# Binding a helix and its neighbouring strands on a RelE/ParE toxin

The surface covered by the binder ran along one helix of the target and spread onto nearby strands and loops, with lysines and arginines surrounding a less polar centre. The target was a type II toxin-antitoxin system RelE/ParE family toxin from Micrococcaceae, and the binder was a helical minibinder of 90 residues. All structures and outcomes here were computed, and none was tested by experiment.

Target sequence: MADQVKRQWRWYSPRNEGQPVAKRELLDLPKHGQGALIAAMKRYSTGSERSGEVKPIEDHLMELRTQVGNDPFRLIFFRDTPVHAIALHVFYKNQKKLPRQNKKIAKDRLKTWRQAHRDDVDTRD

Starting binder: MKVELSEEDKKILEEFSEAMENGGSDEKMDELLDKGEDILNRAIADNKEELESKVVSLLAKEGKDVKDLDNEEGIGIYMMLFGQERLENQ

Computed backbone of the complex, before any changes:
Amino acid sequence: MADQVKRQWRWYSPRNEGQPVAKRELLDLPKHGQGALIAAMKRYSTGSERSGEVKPIEDHLMELRTQVGNDPFRLIFFRDTPVHAIALHVFYKNQKKLPRQNKKIAKDRLKTWRQAHRDDVDTRD
Amino acid sequence: MKVELSEEDKKILEEFSEAMENGGSDEKMDELLDKGEDILNRAIADNKEELESKVVSLLAKEGKDVKDLDNEEGIGIYMMLFGQERLENQ
Repeated sequence: MADQVKRQWRWYSPRNEGQPVAKRELLDLPKHGQGALIAAMKRYSTGSERSGEVKPIEDHLMELRTQVGNDPFRLIFFRDTPVHAIALHVFYKNQKKLPRQNKKIAKDRLKTWRQAHRDDVDTRD
Repeated sequence: MKVELSEEDKKILEEFSEAMENGGSDEKMDELLDKGEDILNRAIADNKEELESKVVSLLAKEGKDVKDLDNEEGIGIYMMLFGQERLENQ
């Protein structure tokens, strides 16, 4: 049986505003972090994520975890549907930020995403 | 040995870089990511060390000393750097 996983990434943006905020966060990373996360996102989209690369962090939130040299890069996301994975927050994991700050950003964005999609009636019957 | 990219392949990699930097629909981004990965996987089939060397060199220009890249990380990094390198070499 050929079980081919196919997922599509979407980038968090509050209510159809210009360039998605999560995509901007990726583009603000050093280039090696951008590339490593893009590779990890591609692996996830085809179900070929590596061991330990995807971790649940709480509730519906998941985290892509990458490391390039000594530089850890993270992307917090959730699965909106079996097909769509929503990238909520991208960051370089450093000692200057508390871990709960990144979780709070992602949790707030998840709430905003769900409200926008419920208000927009995007669920097609 | 130099990895040879056709002109069509180079154009696709440039479109990916532009879509990442200047915006593009999510569907177009998915398409360009898939095409770019296919191009680079074909290009490294016989030239893995050349791709790694190119990526390490480009990262060194940004002040990063990165070792032990695997093929998939190298492809991702190269895709993000490809447009930047070509613009800087003009």

At the start, acidic side chains on binder helix 2 faced target K6, R10 and K42. Helix 4 lay along target K31 to R43, helix 1 met target K23, and helix 3 and its following loop covered target H32. Each candidate was made from, and compared with, the best design up to that point, called the working design.

## Helices 2 and 4 and the basic rim

The first candidate carried M29I+E73Q, and predicted binding was much stronger. Binder M29 had only grazed target K23, whereas I29 packed against it. Binder Q73 gave up the glutamate's salt bridge to target R50, rested on target A36, and hydrogen-bonded to target T66 and the backbone of Q67. An amide can donate hydrogen bonds as well as accept them, which may have suited this strand, although neither substitution was tested alone. Both entered the working design.

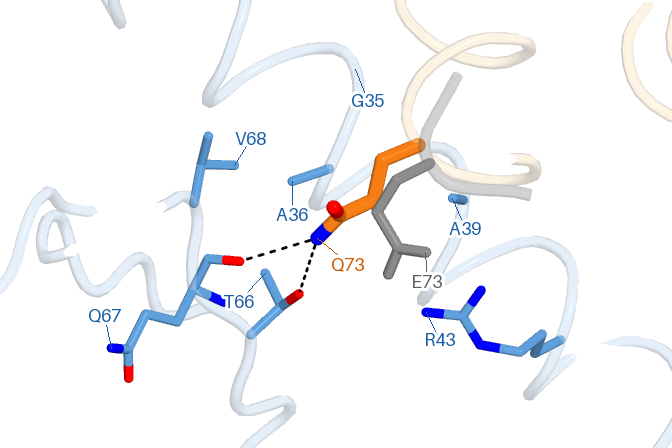
E73Q near target A36, T66 and Q67, with the old side chain in gray, the new one in orange and target residues in blue. These views use one predicted model apiece and draw its polar contacts as dashes; only those that persist from model to model count as bonds in the text.

With D30F+E62Q, computed binding went down sharply. Binder D30 had formed a salt bridge with target R10 and a hydrogen bond to the backbone of target W9. The phenylalanine lay against target W9, M41 and K42 instead, while binder A19 and M20 lost their hold on target K23. Binder Q62 lost the packing on target K31. The bulky ring may have shifted the binder on the surface.

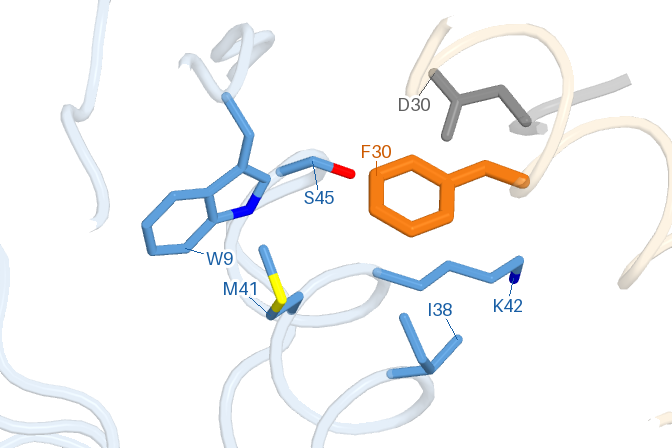
D30F with target W9, M41 and K42, the old binder superimposed on the new pose.

I29E+D34E was predicted to be harmful. Binder E29 replaced packing on target K23 with a salt bridge to it and a hydrogen bond to target W11. Meanwhile, E34 lost the salt bridges that D34 had made with target K6 and K42. Keeping the charge at position 34 did not preserve its pairings, perhaps because the extra methylene misplaced the carboxylate.

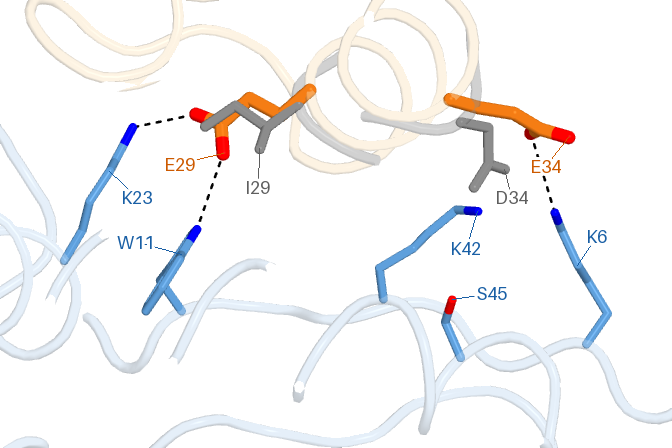
I29E and D34E beside target K6, W11, K23 and K42.

The modelled interaction got much weaker with E62S+E72A, and the binder could no longer be placed reliably. Binder E62 had rested on target K31, and E72 had paired with target R43 and R50. Removing an acid from between these arginines was a plausible cause, but the serine could also have contributed.

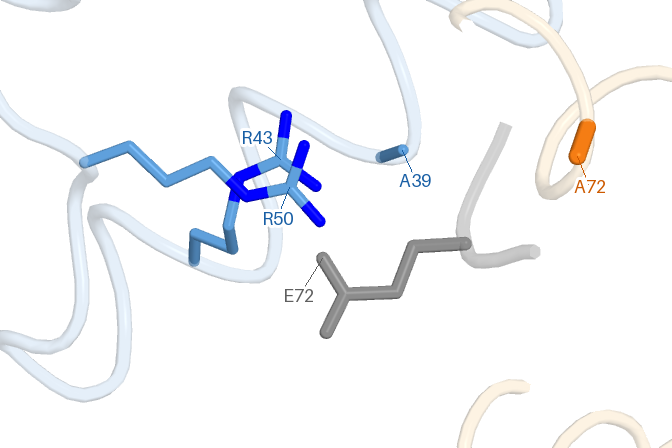
E72A near target A39, R43 and R50, the variant superimposed on the earlier pose.

M20E+E62W was predicted to be strongly deleterious. Binder M20 and E62 had packed against target K23 and K31, respectively, and no dependable pose emerged to show their replacements' contacts. A carboxylate may have been a poor substitute for methionine's nonpolar chain, or the tryptophan may have been too large.

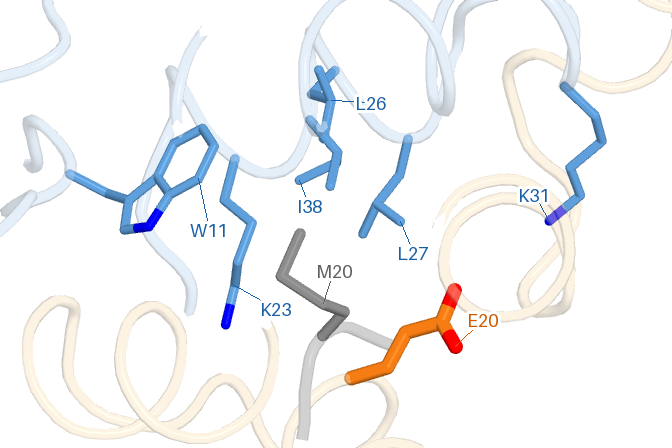
M20E among target K23, L26, L27 and I38, the variant superimposed on the earlier pose.

For G23D+E27W, predicted binding was weaker. Binder D23 reached target G18 and Q19, where the glycine had made little contact. However, W27 found no lasting partner to replace the salt bridge from E27 to target R10, and binder D26 lost contacts with target R10 and W11. The gain at the loop apparently did not repay the losses along the strand.

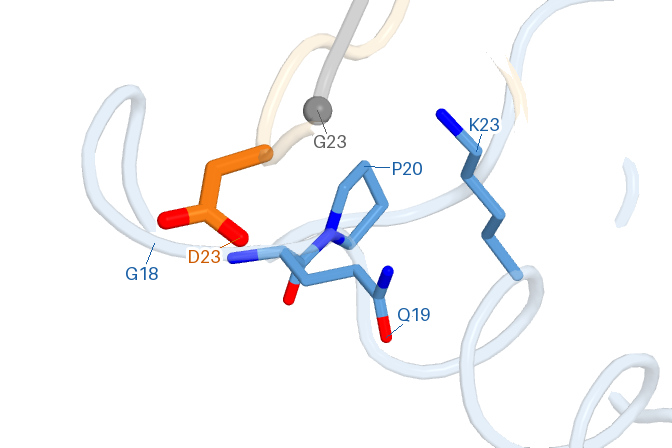
G23D beside target G18, Q19 and K23.

## Around target H32 and across to the first strand

E62Q+K64Y made the modelled interaction stronger. Binder K64 had touched target H32 and formed a salt bridge with target D71, while Y64 packed against both target P30 and H32. Aromatic rings often sit well against proline and histidine, which may have outweighed the lost charge pair. Binder Q62 kept only faint contact with target K31, but binder M80 gained a backbone hydrogen bond to that lysine. Both substitutions were carried forward.

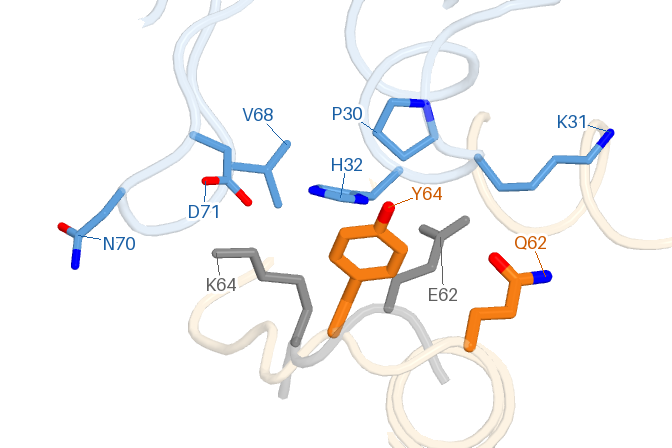
K64Y and E62Q with target P30, K31, H32 and D71.

D30E was predicted to be neutral. In this working design, binder D30 only brushed target Q8, W9 and R10, and E30 made no consistent contact. Neighbouring contacts also lapsed, including the salt bridge from binder E27 to target R10, suggesting that this edge tolerated some loosening. The aspartate stayed.

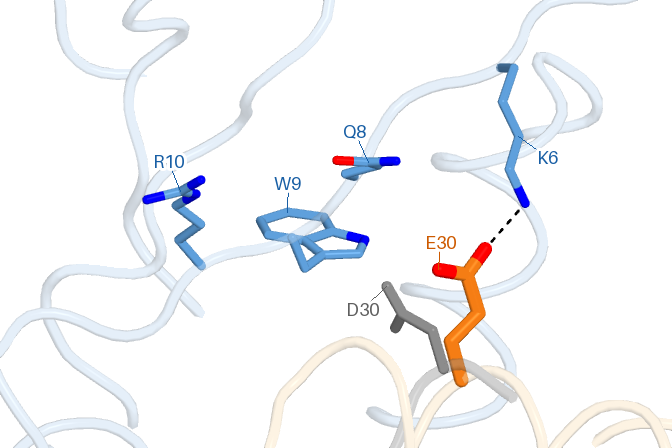
D30E near target Q8, W9 and R10.

Computed binding went down with E21D+L33F. Binder D21 kept the backbone hydrogen bond to target Q19, and F33 met target I38 and K42 as the leucine had. The losses lay elsewhere, in binder E37's salt bridge to target K42 and binder M80's hydrogen bond to target K31. The larger ring may have disturbed the fit, though its effect was not isolated.

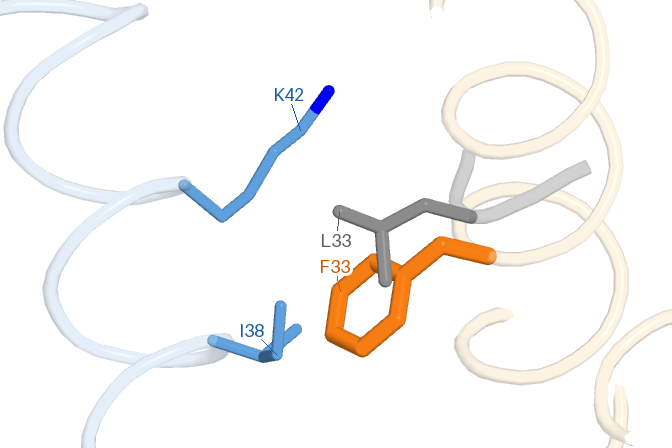
L33F beside target I38 and K42.

The candidate E21Y+M80I had weaker predicted binding. Binder Y21 exchanged the backbone hydrogen bond to target Q19 for packing on target L27 and a hydrogen bond to target Q34. Binder I80 touched target K31 and Q34 but lacked the methionine's backbone hydrogen bond to K31. The new side-chain contacts seemed not to compensate for the backbone bonds.

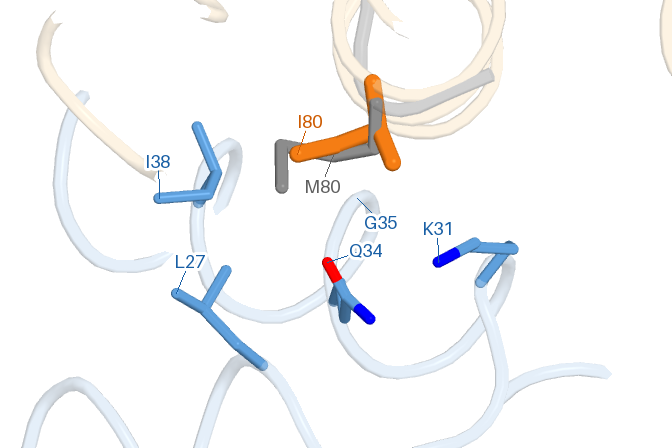
M80I among target K31, Q34 and I38.

G23Q was predicted to be harmless, with no clear benefit, and was not kept. Binder G23 had skimmed target K23, and the glutamine merely skimmed target Q19. Binder A19 regained a backbone hydrogen bond to target K23, evidently to little effect.

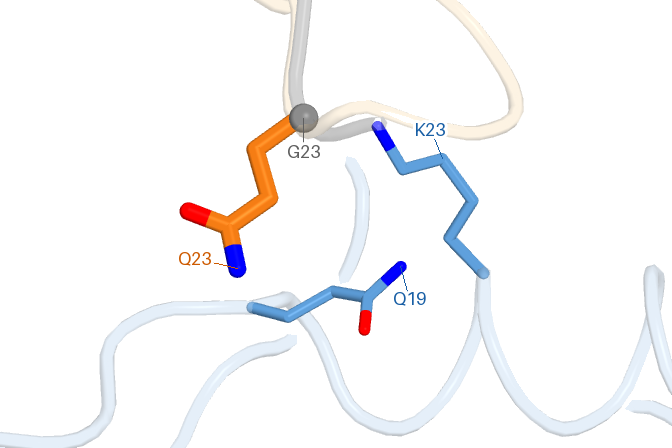
G23Q near target Q19 and K23.

With L59V+D68Y, the modelled interaction became far weaker. Binder V59 still touched target H32, and Y68 hardly reached target V68 and G69, where the aspartate had had no stable partner. Binder M80 lost its hydrogen bond to target K31, but other contacts appeared. These changes did not explain so large a decline.

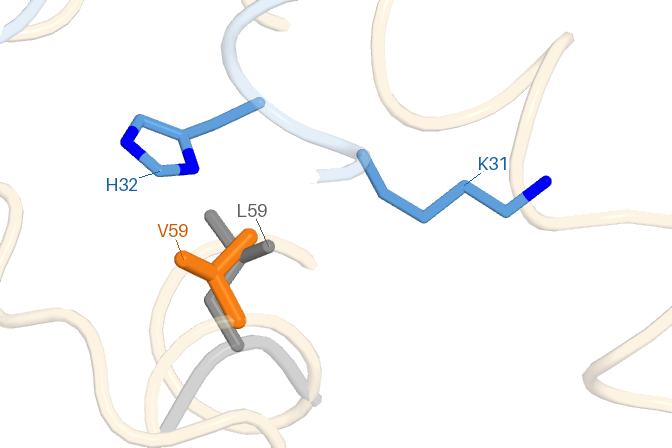
L59V beside target K31 and H32.

## From target K42 and R43 back to P30

N41K was predicted to be beneficial and joined the working design. Neither side chain at binder position 41 made steady contact with the target. Binder A19 recovered its backbone hydrogen bond to target K23, but the same had happened with G23Q, so the contacts left the gain unexplained.

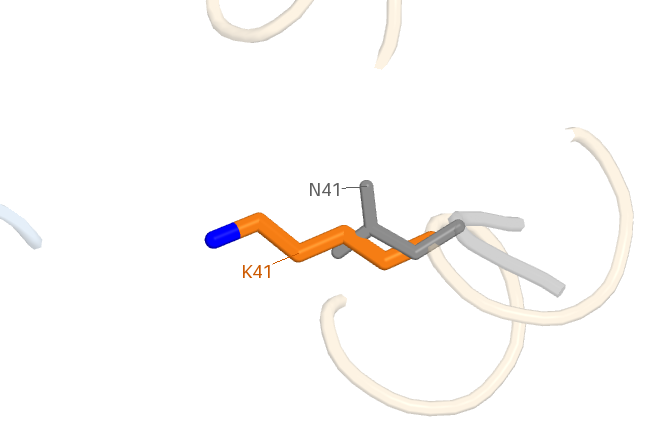
N41K, with no target residue close enough to be drawn.

E72D left computed binding about the same and was not adopted at this point. Binder D72 retained the salt bridges to target R43 and R50 while losing the glutamate's packing on R43. Charge therefore seemed to matter more here than length. A hydrogen bond from binder Q84 to target K31 also disappeared without evident cost.

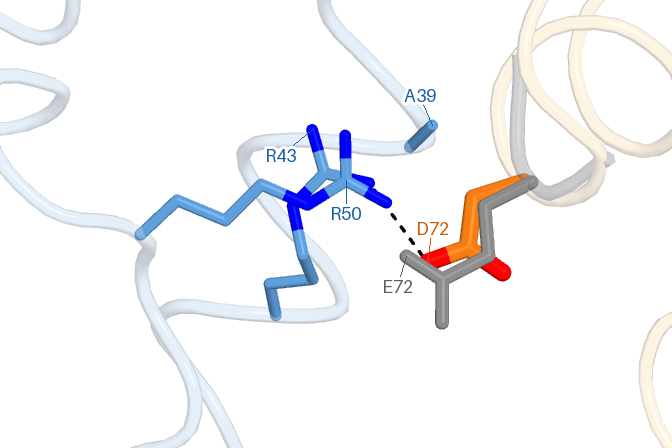
E72D with target A39, R43 and R50.

Predicted binding was much weaker for E21P+L33D, which had no trustworthy pose. Binder E21 had made a backbone hydrogen bond to target Q19, and L33 had covered target I38 and K42. Proline can distort a helix, and aspartate is costly to bury against isoleucine, so either substitution could have been responsible.

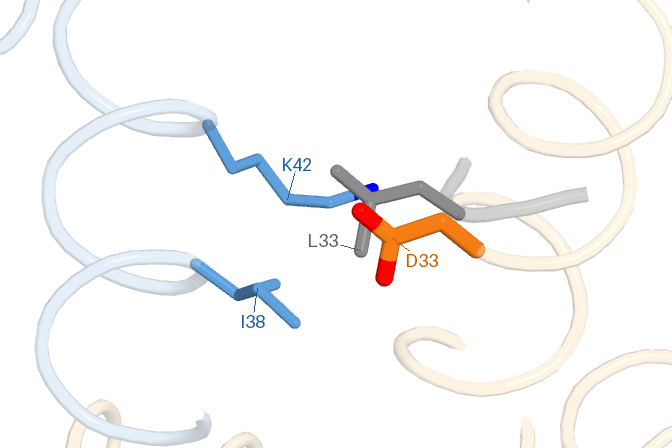
L33D near target I38 and K42.

The reversion Q62E was predicted to be deleterious. Binder Q62 had lightly touched target K31, whereas E62 held no steady contact, and binder M80 and Q84 lost their hydrogen bonds to that lysine. This single substitution showed that glutamine was preferred in this setting despite the nearby positive charge, possibly through its effect on neighbouring contacts.

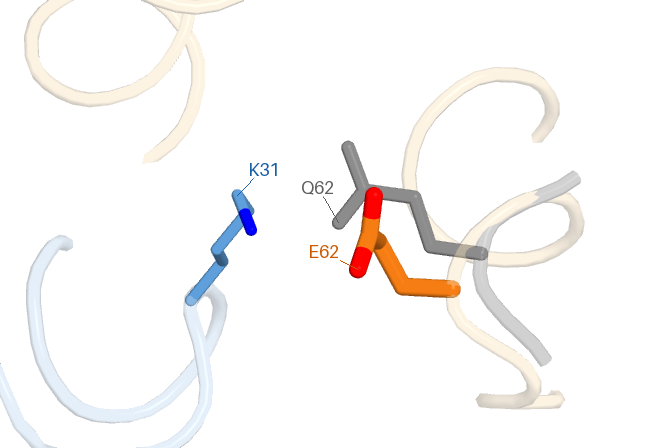
Q62E beside target K31.

With E37D+E72D, computed binding went up. Binder D37 still packed against target K42 but no longer formed a salt bridge, and D72 kept its pairing with target R43 and R50. Farther away, binder E21 gained a salt bridge to target K31, and binder D26 settled against target W11. Since E72D alone had been neutral, the gain probably came from E37D or from the combination. Both were kept.

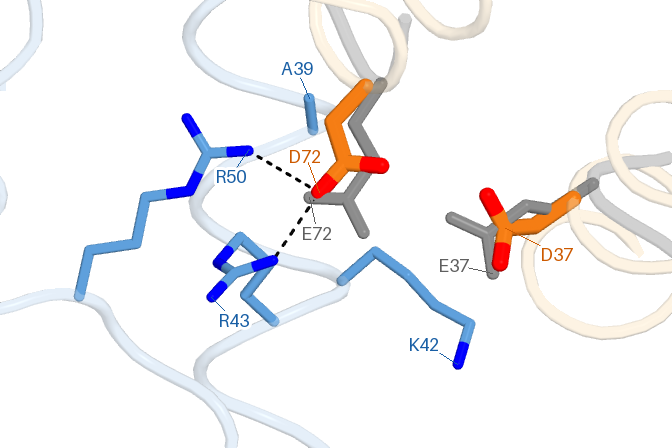
E72D and E37D with target K42, R43 and R50.

D30F+D65Y was predicted to be very harmful. Binder F30 again abandoned the aspartate's polar contacts with target W9 and R10, this time packing on target W9, I38, M41 and K42. Binder M20 moved from target K23 to I38, while binder position 65 had no lasting contact before or after. Similar rearrangements in both candidates containing D30F implicated the phenylalanine, although it was never tried alone.

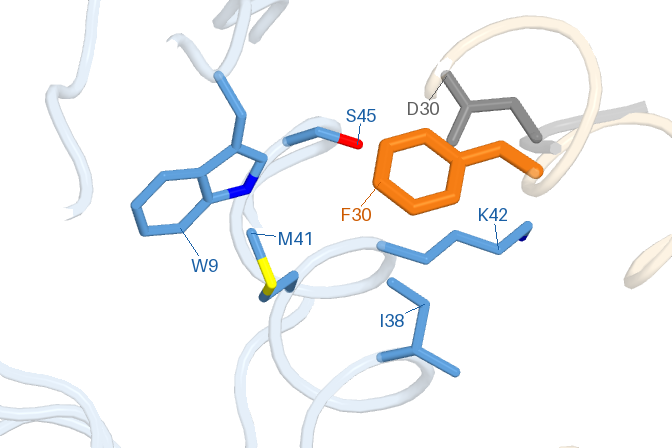
D30F with target W9, I38, M41 and K42, the old binder superimposed on the new pose.

Y64R made the modelled interaction much weaker and left the binder's placement uncertain. The tyrosine had lain against target P30 and H32, and a flexible, charged arginine presumably could not replace that ring. Lysine had supported a pose in earlier designs, however, so positive charge alone was not a sufficient explanation.

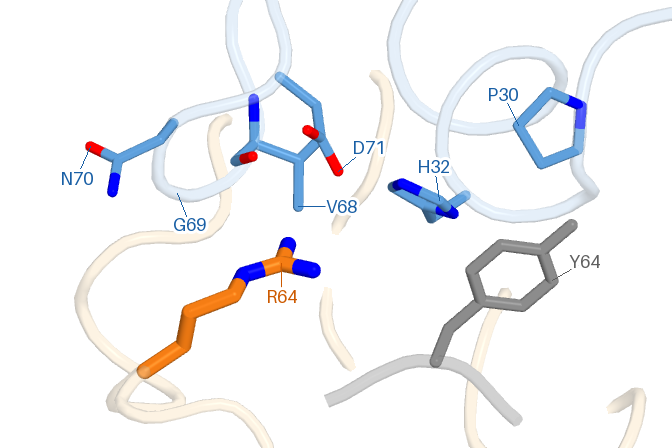
Y64R near target P30, H32 and D71, the variant superimposed on the earlier pose.

## The whole interface

The best design combined M29I+E37D+N41K+E62Q+K64Y+E72D+E73Q, and its predicted binding was much stronger than that of the starting binder, with a confidently modelled interface.

Final binder: MKVELSEEDKKILEEFSEAMENGGSDEKIDELLDKGDDILKRAIADNKEELESKVVSLLAKQGYDVKDLDNDQGIGIYMMLFGQERLENQ

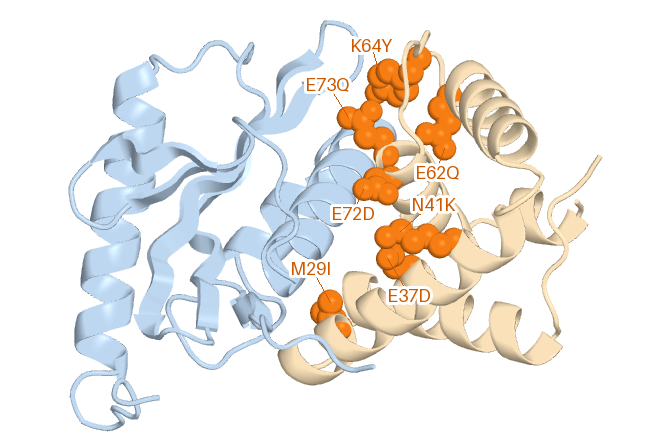
The final complex, with the target in pale blue, the binder in pale orange and side chains that differ from the start as orange spheres.

The predictions favored a binder with moderately sized nonpolar side chains across the middle: M20 and I29 against target K23, L33 against target I38, L59 against target H32, and I77, M80 and L81 along the central target helix. They also favored an aromatic ring at binder position 64 beside target P30 and H32, and neutral amides at 62 and 73, although the contribution of Q73 was never separated from that of I29. Lysine at binder position 41 helped for reasons the contacts did not reveal.

Around the rim, the predictions favored acids: binder D26, E27 and D30 by target R10, D34 and D37 by target K42, and either aspartate or glutamate at 72 between target R43 and R50. They disfavored arginine at binder position 64 and glutamate at 62. On the less direct evidence of paired substitutions, the changes to avoid were acids at 20, 29 or 33, large aromatic rings at 27, 30 or 33, and loss of the negative charge at 72.